# A nanobody against the Spo0A C-terminal domain of Ruminococcus

A helix-borne tyrosine, with a lysine as its next neighbor, is the landmark of this site on the sporulation initiation factor Spo0A C-terminal domain-containing protein from Ruminococcus. The binder is a 119-residue nanobody, and both chains are numbered sequentially rather than by an antibody scheme. All structures and binding effects here are computed and await experimental testing.

Target: MKKVTEAEVYKLLVRIGVSAGYTGIDYIIRAVFAINAGKVDNLGEVYDIIAKEDNIKSGAVERNIRTAINRAYEHRPRIFSELFSIDSKPTNKLFIYAVVNYFRYGKVGKA

Starting nanobody: QVKLQESGGGLVQPGESLTLSCAVSVRLSDFLVAGWYRQAPGKQREMVASITLSGRTNYLDSVKGRFTVSRDNTKNTVKLQMNSLKPEDTAIYYCNAKENSWEGTYHYWGQGTQVTVSS

This is the structural model for those sequences.
Amino acid sequence: MKKVTEAEVYKLLVRIGVSAGYTGIDYIIRAVFAINAGKVDNLGEVYDIIAKEDNIKSGAVERNIRTAINRAYEHRPRIFSELFSIDSKPTNKLFIYAVVNYFRYGKVGKA
Amino acid sequence: QVKLQESGGGLVQPGESLTLSCAVSVRLSDFLVAGWYRQAPGKQREMVASITLSGRTNYLDSVKGRFTVSRDNTKNTVKLQMNSLKPEDTAIYYCNAKENSWEGTYHYWGQGTQVTVSS
């Protein structure tokens, strides 16, 4: 079994249609890792951490993530249903926690 | 075994350019972040430039606008274009690939290549 690395999360995100050319994919990966580590209570704290590290506003972090997820869903809605049982445009929270849980529990039969 | 090998270092005059190259023995696409660090005599090793799989870059403030990092995941190489070199850029330059996982963070390092900018 391969480790759960940033590169493996990146590869999954690209497969589901998250654009590799924009900062949103990097923010999603950082959010997945922060939530899995358990050092934050909610996505608001994650946005604040990323915003401080990148010297931008937390709202810009949230918006970049939301835009990346929305575009991926609009482009490939079937894969969201197949991999995550997501049948409508997800919130950032729903999606990011789905990715965390995919790597925690879904390694068998979901890749 | 992960091996990183730098090349392209040397002695140059101020204002000149060098291109450093790093050959990675495994798939570079298995590393989200790769880049370059440097260490001058008597100083701590410092990050100079990093680049992600998406192409997002980060630079040490003193090299911004002069240095450009790139990666080629098909050739498994990482490069550092160094323009307008200054004596303060004199250091051993190390290639780095970062493996950040749920088990922790590990850095793979090359042996280093000397860059000397004469004053």

In the starting model, CDR1 and CDR2 lie around that tyrosine, the target's Tyr10, while CDR3 runs along target residues Lys3 to Glu6 and reaches Phe33 and Phe103. Each mutant makes one nanobody substitution in the best design so far and is compared with that design.

## 1. S54R

S54R is predicted to weaken binding sharply. Ser54 in CDR2 rests against the target's Ala20 and hydrogen-bonds to Asp26. Arginine could in principle pair with that aspartate, but the mutant cannot be placed reliably, perhaps because the long side chain lacks room.

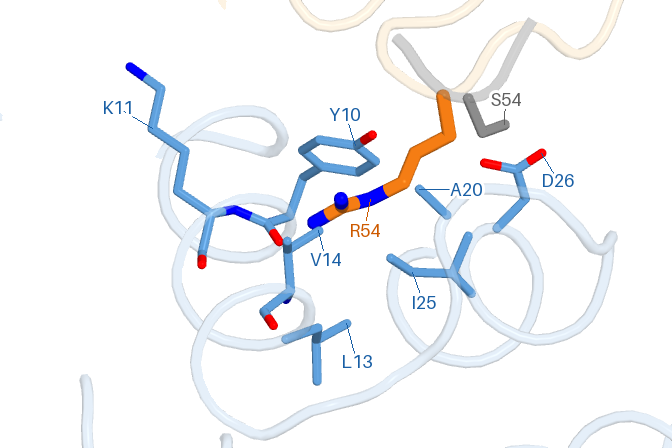
S54R overlaid on the earlier pose near target Tyr10, Ala20 and Asp26, with the old side chain gray, the new one orange and target residues blue. In every panel, a dashed line is a polar contact in that particular model; the text follows the consensus of the predictions, so the two can differ.

## 2. F31H

The calculation strongly disfavors F31H. Phe31 in CDR1 only grazes the target's Ala7, yet histidine leaves the binding mode uncertain. The contacts do not explain this, though the phenyl ring may support the loop itself.

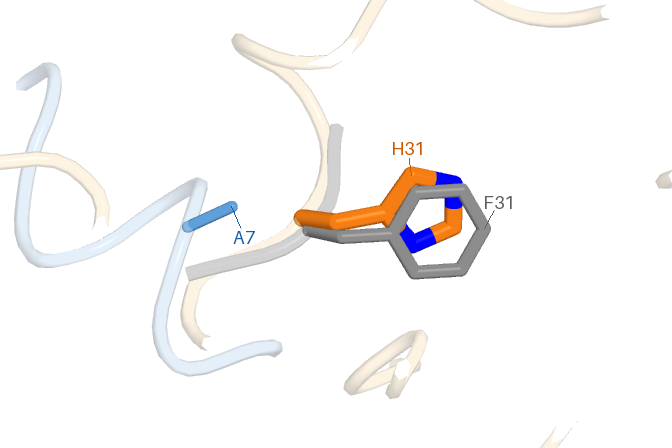
F31H overlaid on the earlier pose beside target Ala7.

## 3. W102Y

For W102Y, the predicted effect is negative. Trp102 in CDR3 lies against the target's Val4, Phe33, Asn36, Phe103 and Arg104, and its backbone hydrogen-bonds to that of Val4. Tyrosine retains all of this, although the nanobody's Leu53 loses touch with target Ala7. The smaller ring probably fills this largely hydrophobic pocket less well.

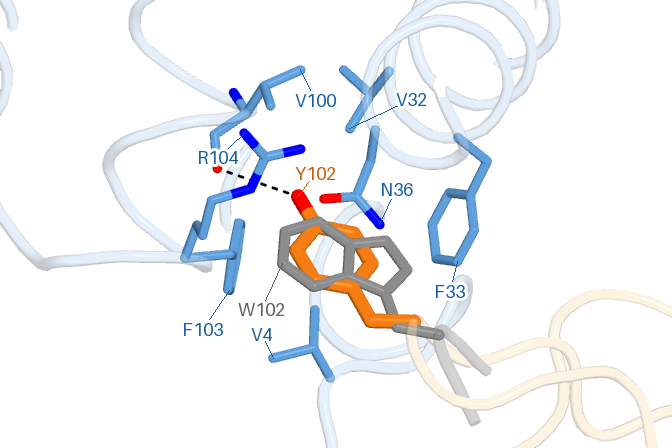
W102Y among target Val4, Phe33, Asn36, Phe103 and Arg104.

## 4. L53N

L53N is predicted to weaken binding greatly. Leu53 in CDR2 sits against the target's Ala7 and Tyr10, and the asparagine mutant has no dependable model. An amide of similar size seems a poor replacement for leucine against a methyl group and an aromatic ring.

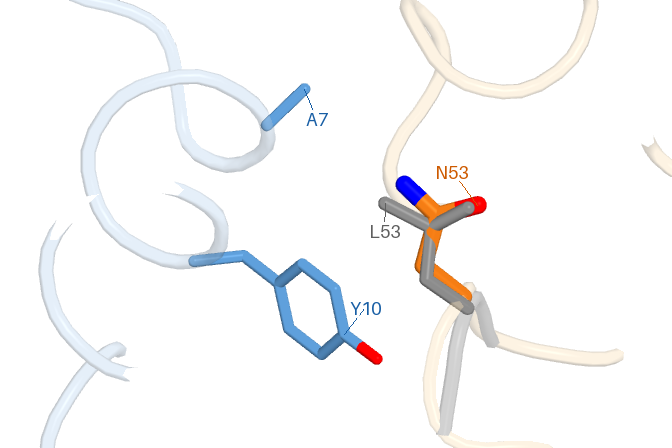
L53N overlaid on the earlier pose at target Ala7 and Tyr10.

## 5. N100W

N100W has a strongly negative predicted effect. Asn100 in CDR3 hydrogen-bonds to the target's Glu6 through both backbone and side chain, and touches Phe33. With tryptophan the pose becomes uncertain, possibly because the rigid indole crowds the backbone pairing.

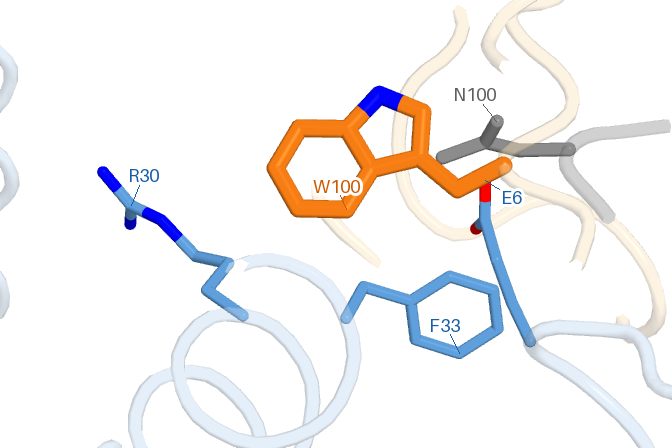
N100W near target Glu6, Arg30 and Phe33.

## 6. L53S

L53S is heavily disfavored by the calculation. Serine removes most of the nonpolar surface that leucine offers the target's Ala7 and Tyr10, and no convincing complex emerges. Together with asparagine, it suggests that this spot needs hydrophobic contact.

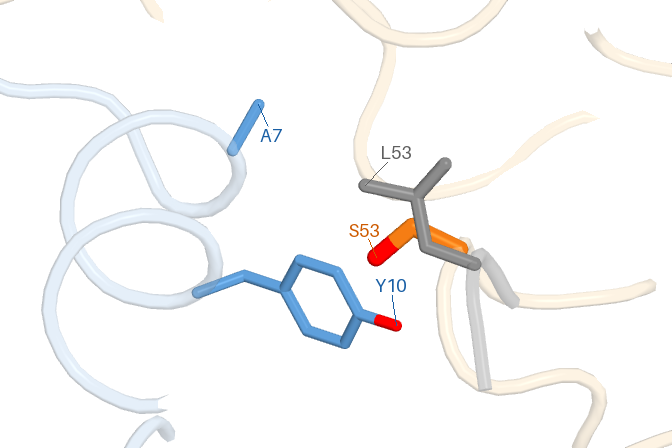
L53S overlaid on the earlier pose at target Ala7 and Tyr10.

## 7. S29Y

S29Y is predicted to strengthen binding. Ser29 in CDR1 hardly reaches the target's Ala7 and Lys11, whereas tyrosine lies against Tyr10 and Lys11. A ring suits both an aromatic neighbor and lysine's aliphatic stem, so the gain may come from engaging an underused surface. This mutant becomes the best design so far.

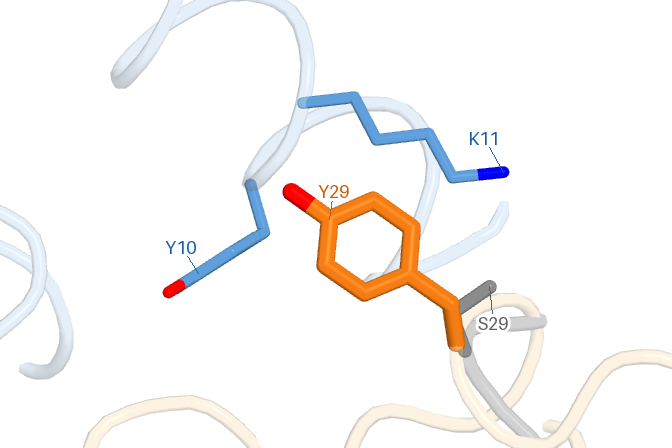
S29Y beside target Tyr10 and Lys11.

## 8. S54T

The calculation disfavors S54T. Threonine gains contact with the target's Tyr10 and Ile25 but loses serine's hydrogen bond to Asp26, which now forms a salt bridge with the nanobody's Arg56. Even an added methyl group appears awkward here, so Ser54 stays.

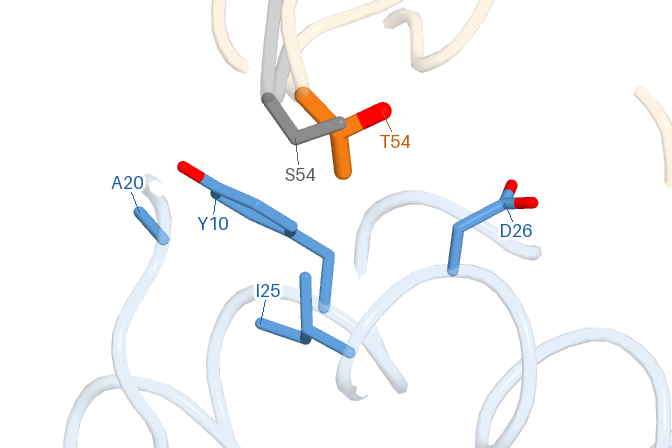
S54T among target Tyr10, Ala20, Ile25 and Asp26.

## 9. W102K

With W102K, binding is predicted to weaken severely. Tryptophan, which in the best design so far also touches the target's Val100, gives way to a flexible cation, and the pose is no longer trustworthy. A positive charge is probably unwelcome between the target's phenylalanines and near its Arg104.

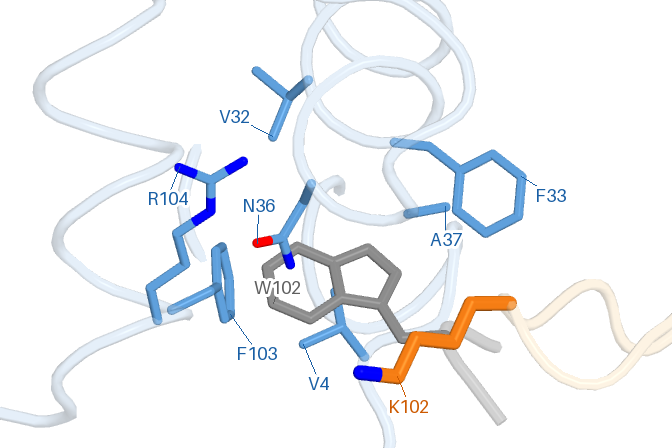
W102K near target Val4, Phe33, Phe103 and Arg104.

## 10. N100K

The predicted effect of N100K is positive. Lysine gives up asparagine's side-chain hydrogen bond to the target's Glu6 but keeps the backbone bond and the packing there. It also reaches Phe33, which Asn100 no longer touches once Tyr29 is present. A slender chain may fit where tryptophan could not, and its charge may suit Glu6, although no salt bridge is modelled. Lys100 is carried forward with Tyr29.

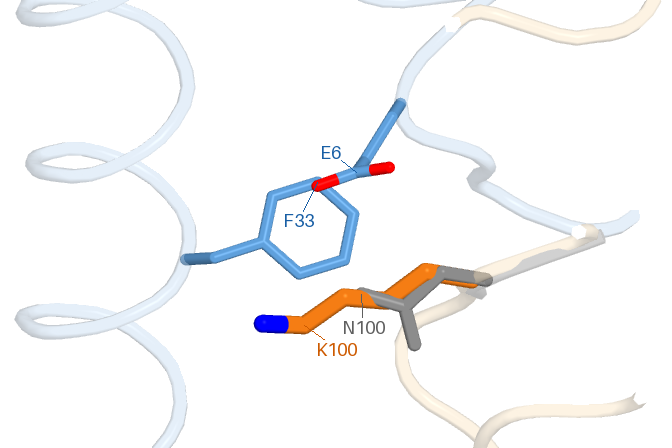
N100K beside target Glu6 and Phe33.

## 11. L32Y

L32Y is favored by the calculation. Tyrosine at this CDR1 position preserves leucine's packing against the target's Glu6, Tyr10 and Ile29, and adds a hydrogen bond to Asp26. In the nanobody's CDR2, Ser54 loses its own bond to Asp26, Arg56 forms a salt bridge with that aspartate, and Leu53 gains contact with target Ala7. A ring tipped with a hydroxyl seems well matched to a nonpolar patch ending in a carboxylate. Tyr32 joins the best design so far.

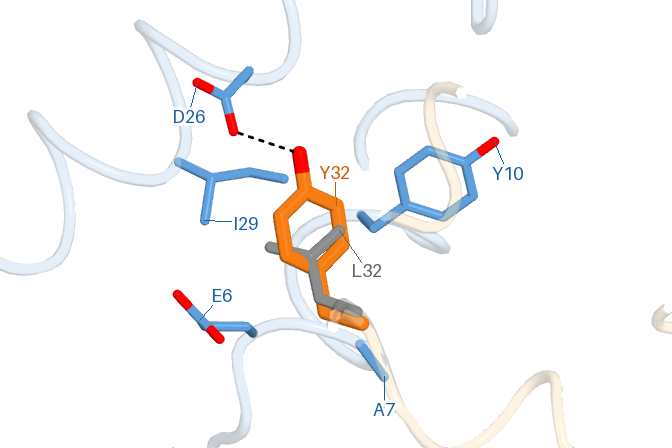
L32Y among target Glu6, Tyr10, Asp26 and Ile29.

## 12. L53F

L53F is predicted to weaken binding substantially. Leu53 now touches the target's Ala7 and Tyr10 and hydrogen-bonds to Tyr10 through its backbone. Phenylalanine keeps only the packing on Tyr10. Hydrophobicity alone is apparently insufficient, and leucine's branched shape probably matters too.

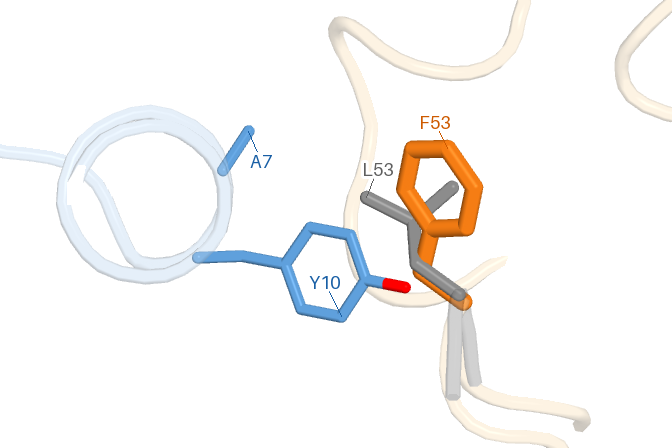
L53F beside target Ala7 and Tyr10.

## 13. Y32W

For Y32W, the calculation predicts weaker binding. Tryptophan still covers the target's Glu6, Tyr10 and Ile29, but touches Asp26 without hydrogen-bonding to it. The backbone bond from the nanobody's Leu53 to target Tyr10 also disappears. As with leucine, packing without the hydroxyl seems to fall short, and Tyr32 is retained.

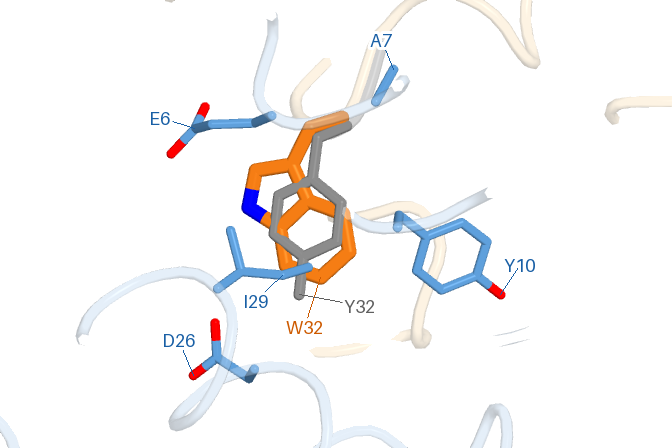
Y32W among target Glu6, Tyr10, Asp26 and Ile29.

## 14. S54K

The predicted effect of S54K is strongly negative. Ser54 now merely brushes the target's Tyr10, Ala20, Gly21, Ile25 and Asp26. Lysine meets Asp26 without forming a salt bridge, and the neighboring Leu53 loses its backbone bond to target Tyr10. Arginine, threonine and lysine together suggest that serine's virtue is its small size.

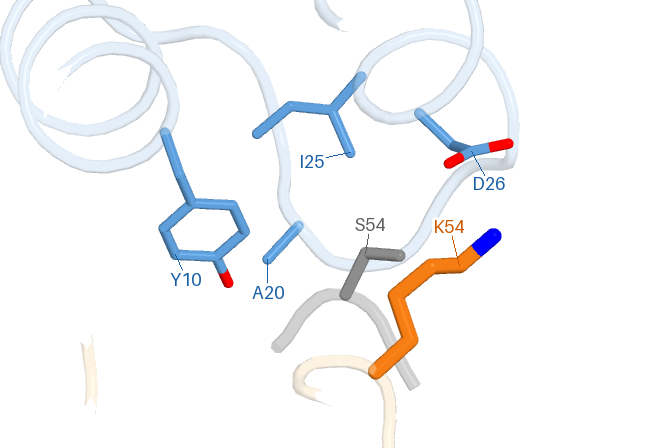
S54K among target Tyr10, Ala20, Ile25 and Asp26.

## 15. R56Q

R56Q leaves predicted binding essentially unchanged. Arg56 in CDR2 forms salt bridges with the target's Asp26 and Asp54, but also lies close to its Arg30. Glutamine simply rests against Thr23 and Asp26. Relief from repulsion may offset the lost ion pairs, and Arg56 remains in place.

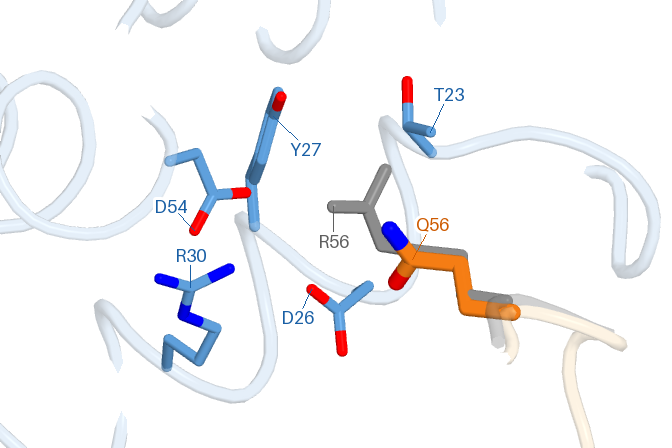
R56Q near target Thr23, Asp26, Arg30 and Asp54.

## 16. Y29D

The calculation is about neutral on Y29D. Tyrosine's packing on the target's Tyr10 and Lys11 is replaced by a hydrogen bond to Lys11 involving the backbone. The negative charge may also suit that lysine, so a ring does not appear essential here. With no clear gain, Tyr29 stays.

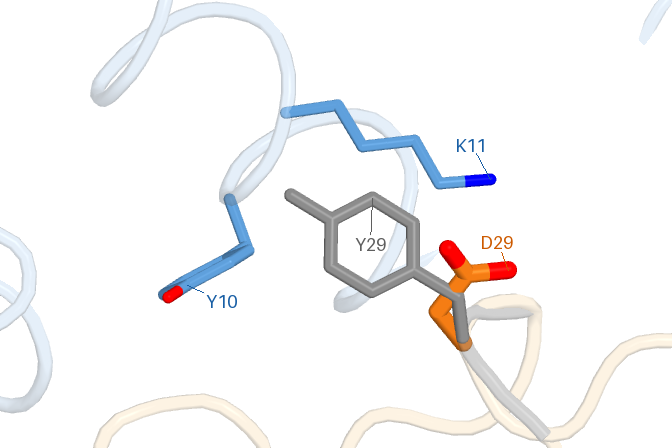
Y29D beside target Tyr10 and Lys11.

## 17. W102S

W102S is predicted to weaken binding markedly. Serine keeps the backbone pairing with the target's Val4 and adds a hydrogen bond to that same backbone, but all of tryptophan's packing is lost. Elsewhere, the nanobody's Asp30 is no longer close to the like charge of target Glu8. Neither benefit seems to compensate for an empty pocket.

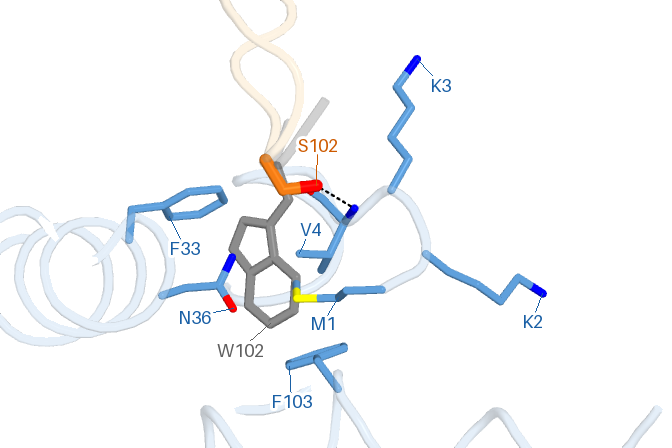
W102S near target Val4, Phe33, Asn36 and Phe103.

## What this target wants from a binder

The best design overall is S29Y/L32Y/N100K, which has a confidently modelled interface and is predicted to bind far more strongly than the starting nanobody.

Final nanobody: QVKLQESGGGLVQPGESLTLSCAVSVRLYDFYVAGWYRQAPGKQREMVASITLSGRTNYLDSVKGRFTVSRDNTKNTVKLQMNSLKPEDTAIYYCNAKEKSWEGTYHYWGQGTQVTVSS

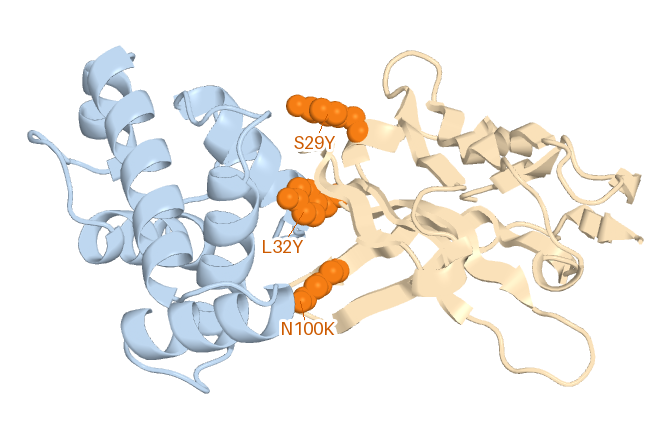
The final complex, with the target pale blue, the nanobody pale orange and the S29Y/L32Y/N100K side chains as orange spheres.

In CDR3, the predictions favor a large aromatic at position 102, with tryptophan best filling the pocket around the target's Val4, Phe33 and Phe103. At position 100 they favor a slender lysine against target Glu6 and Phe33. Both positions also pair with the target's backbone.

Around the target's Tyr10, they favor leucine at nanobody position 53, a small serine at 54, and tyrosine at 32, where the hydroxyl reaches target Asp26. Phe31 is worth keeping despite its slight contact. There is more freedom at 29, where tyrosine improves on serine and aspartate does about as well, and at 56, where arginine and glutamine are comparable. Salt bridges from the nanobody's Asp30 to target Lys11 and Glu99 to target Lys3 persist in the model, but their contribution is untested.

The predictions argue against smaller or charged side chains at 102, polar or aromatic ones at 53, added bulk at 54, histidine at 31, and tryptophan at 32 or 100.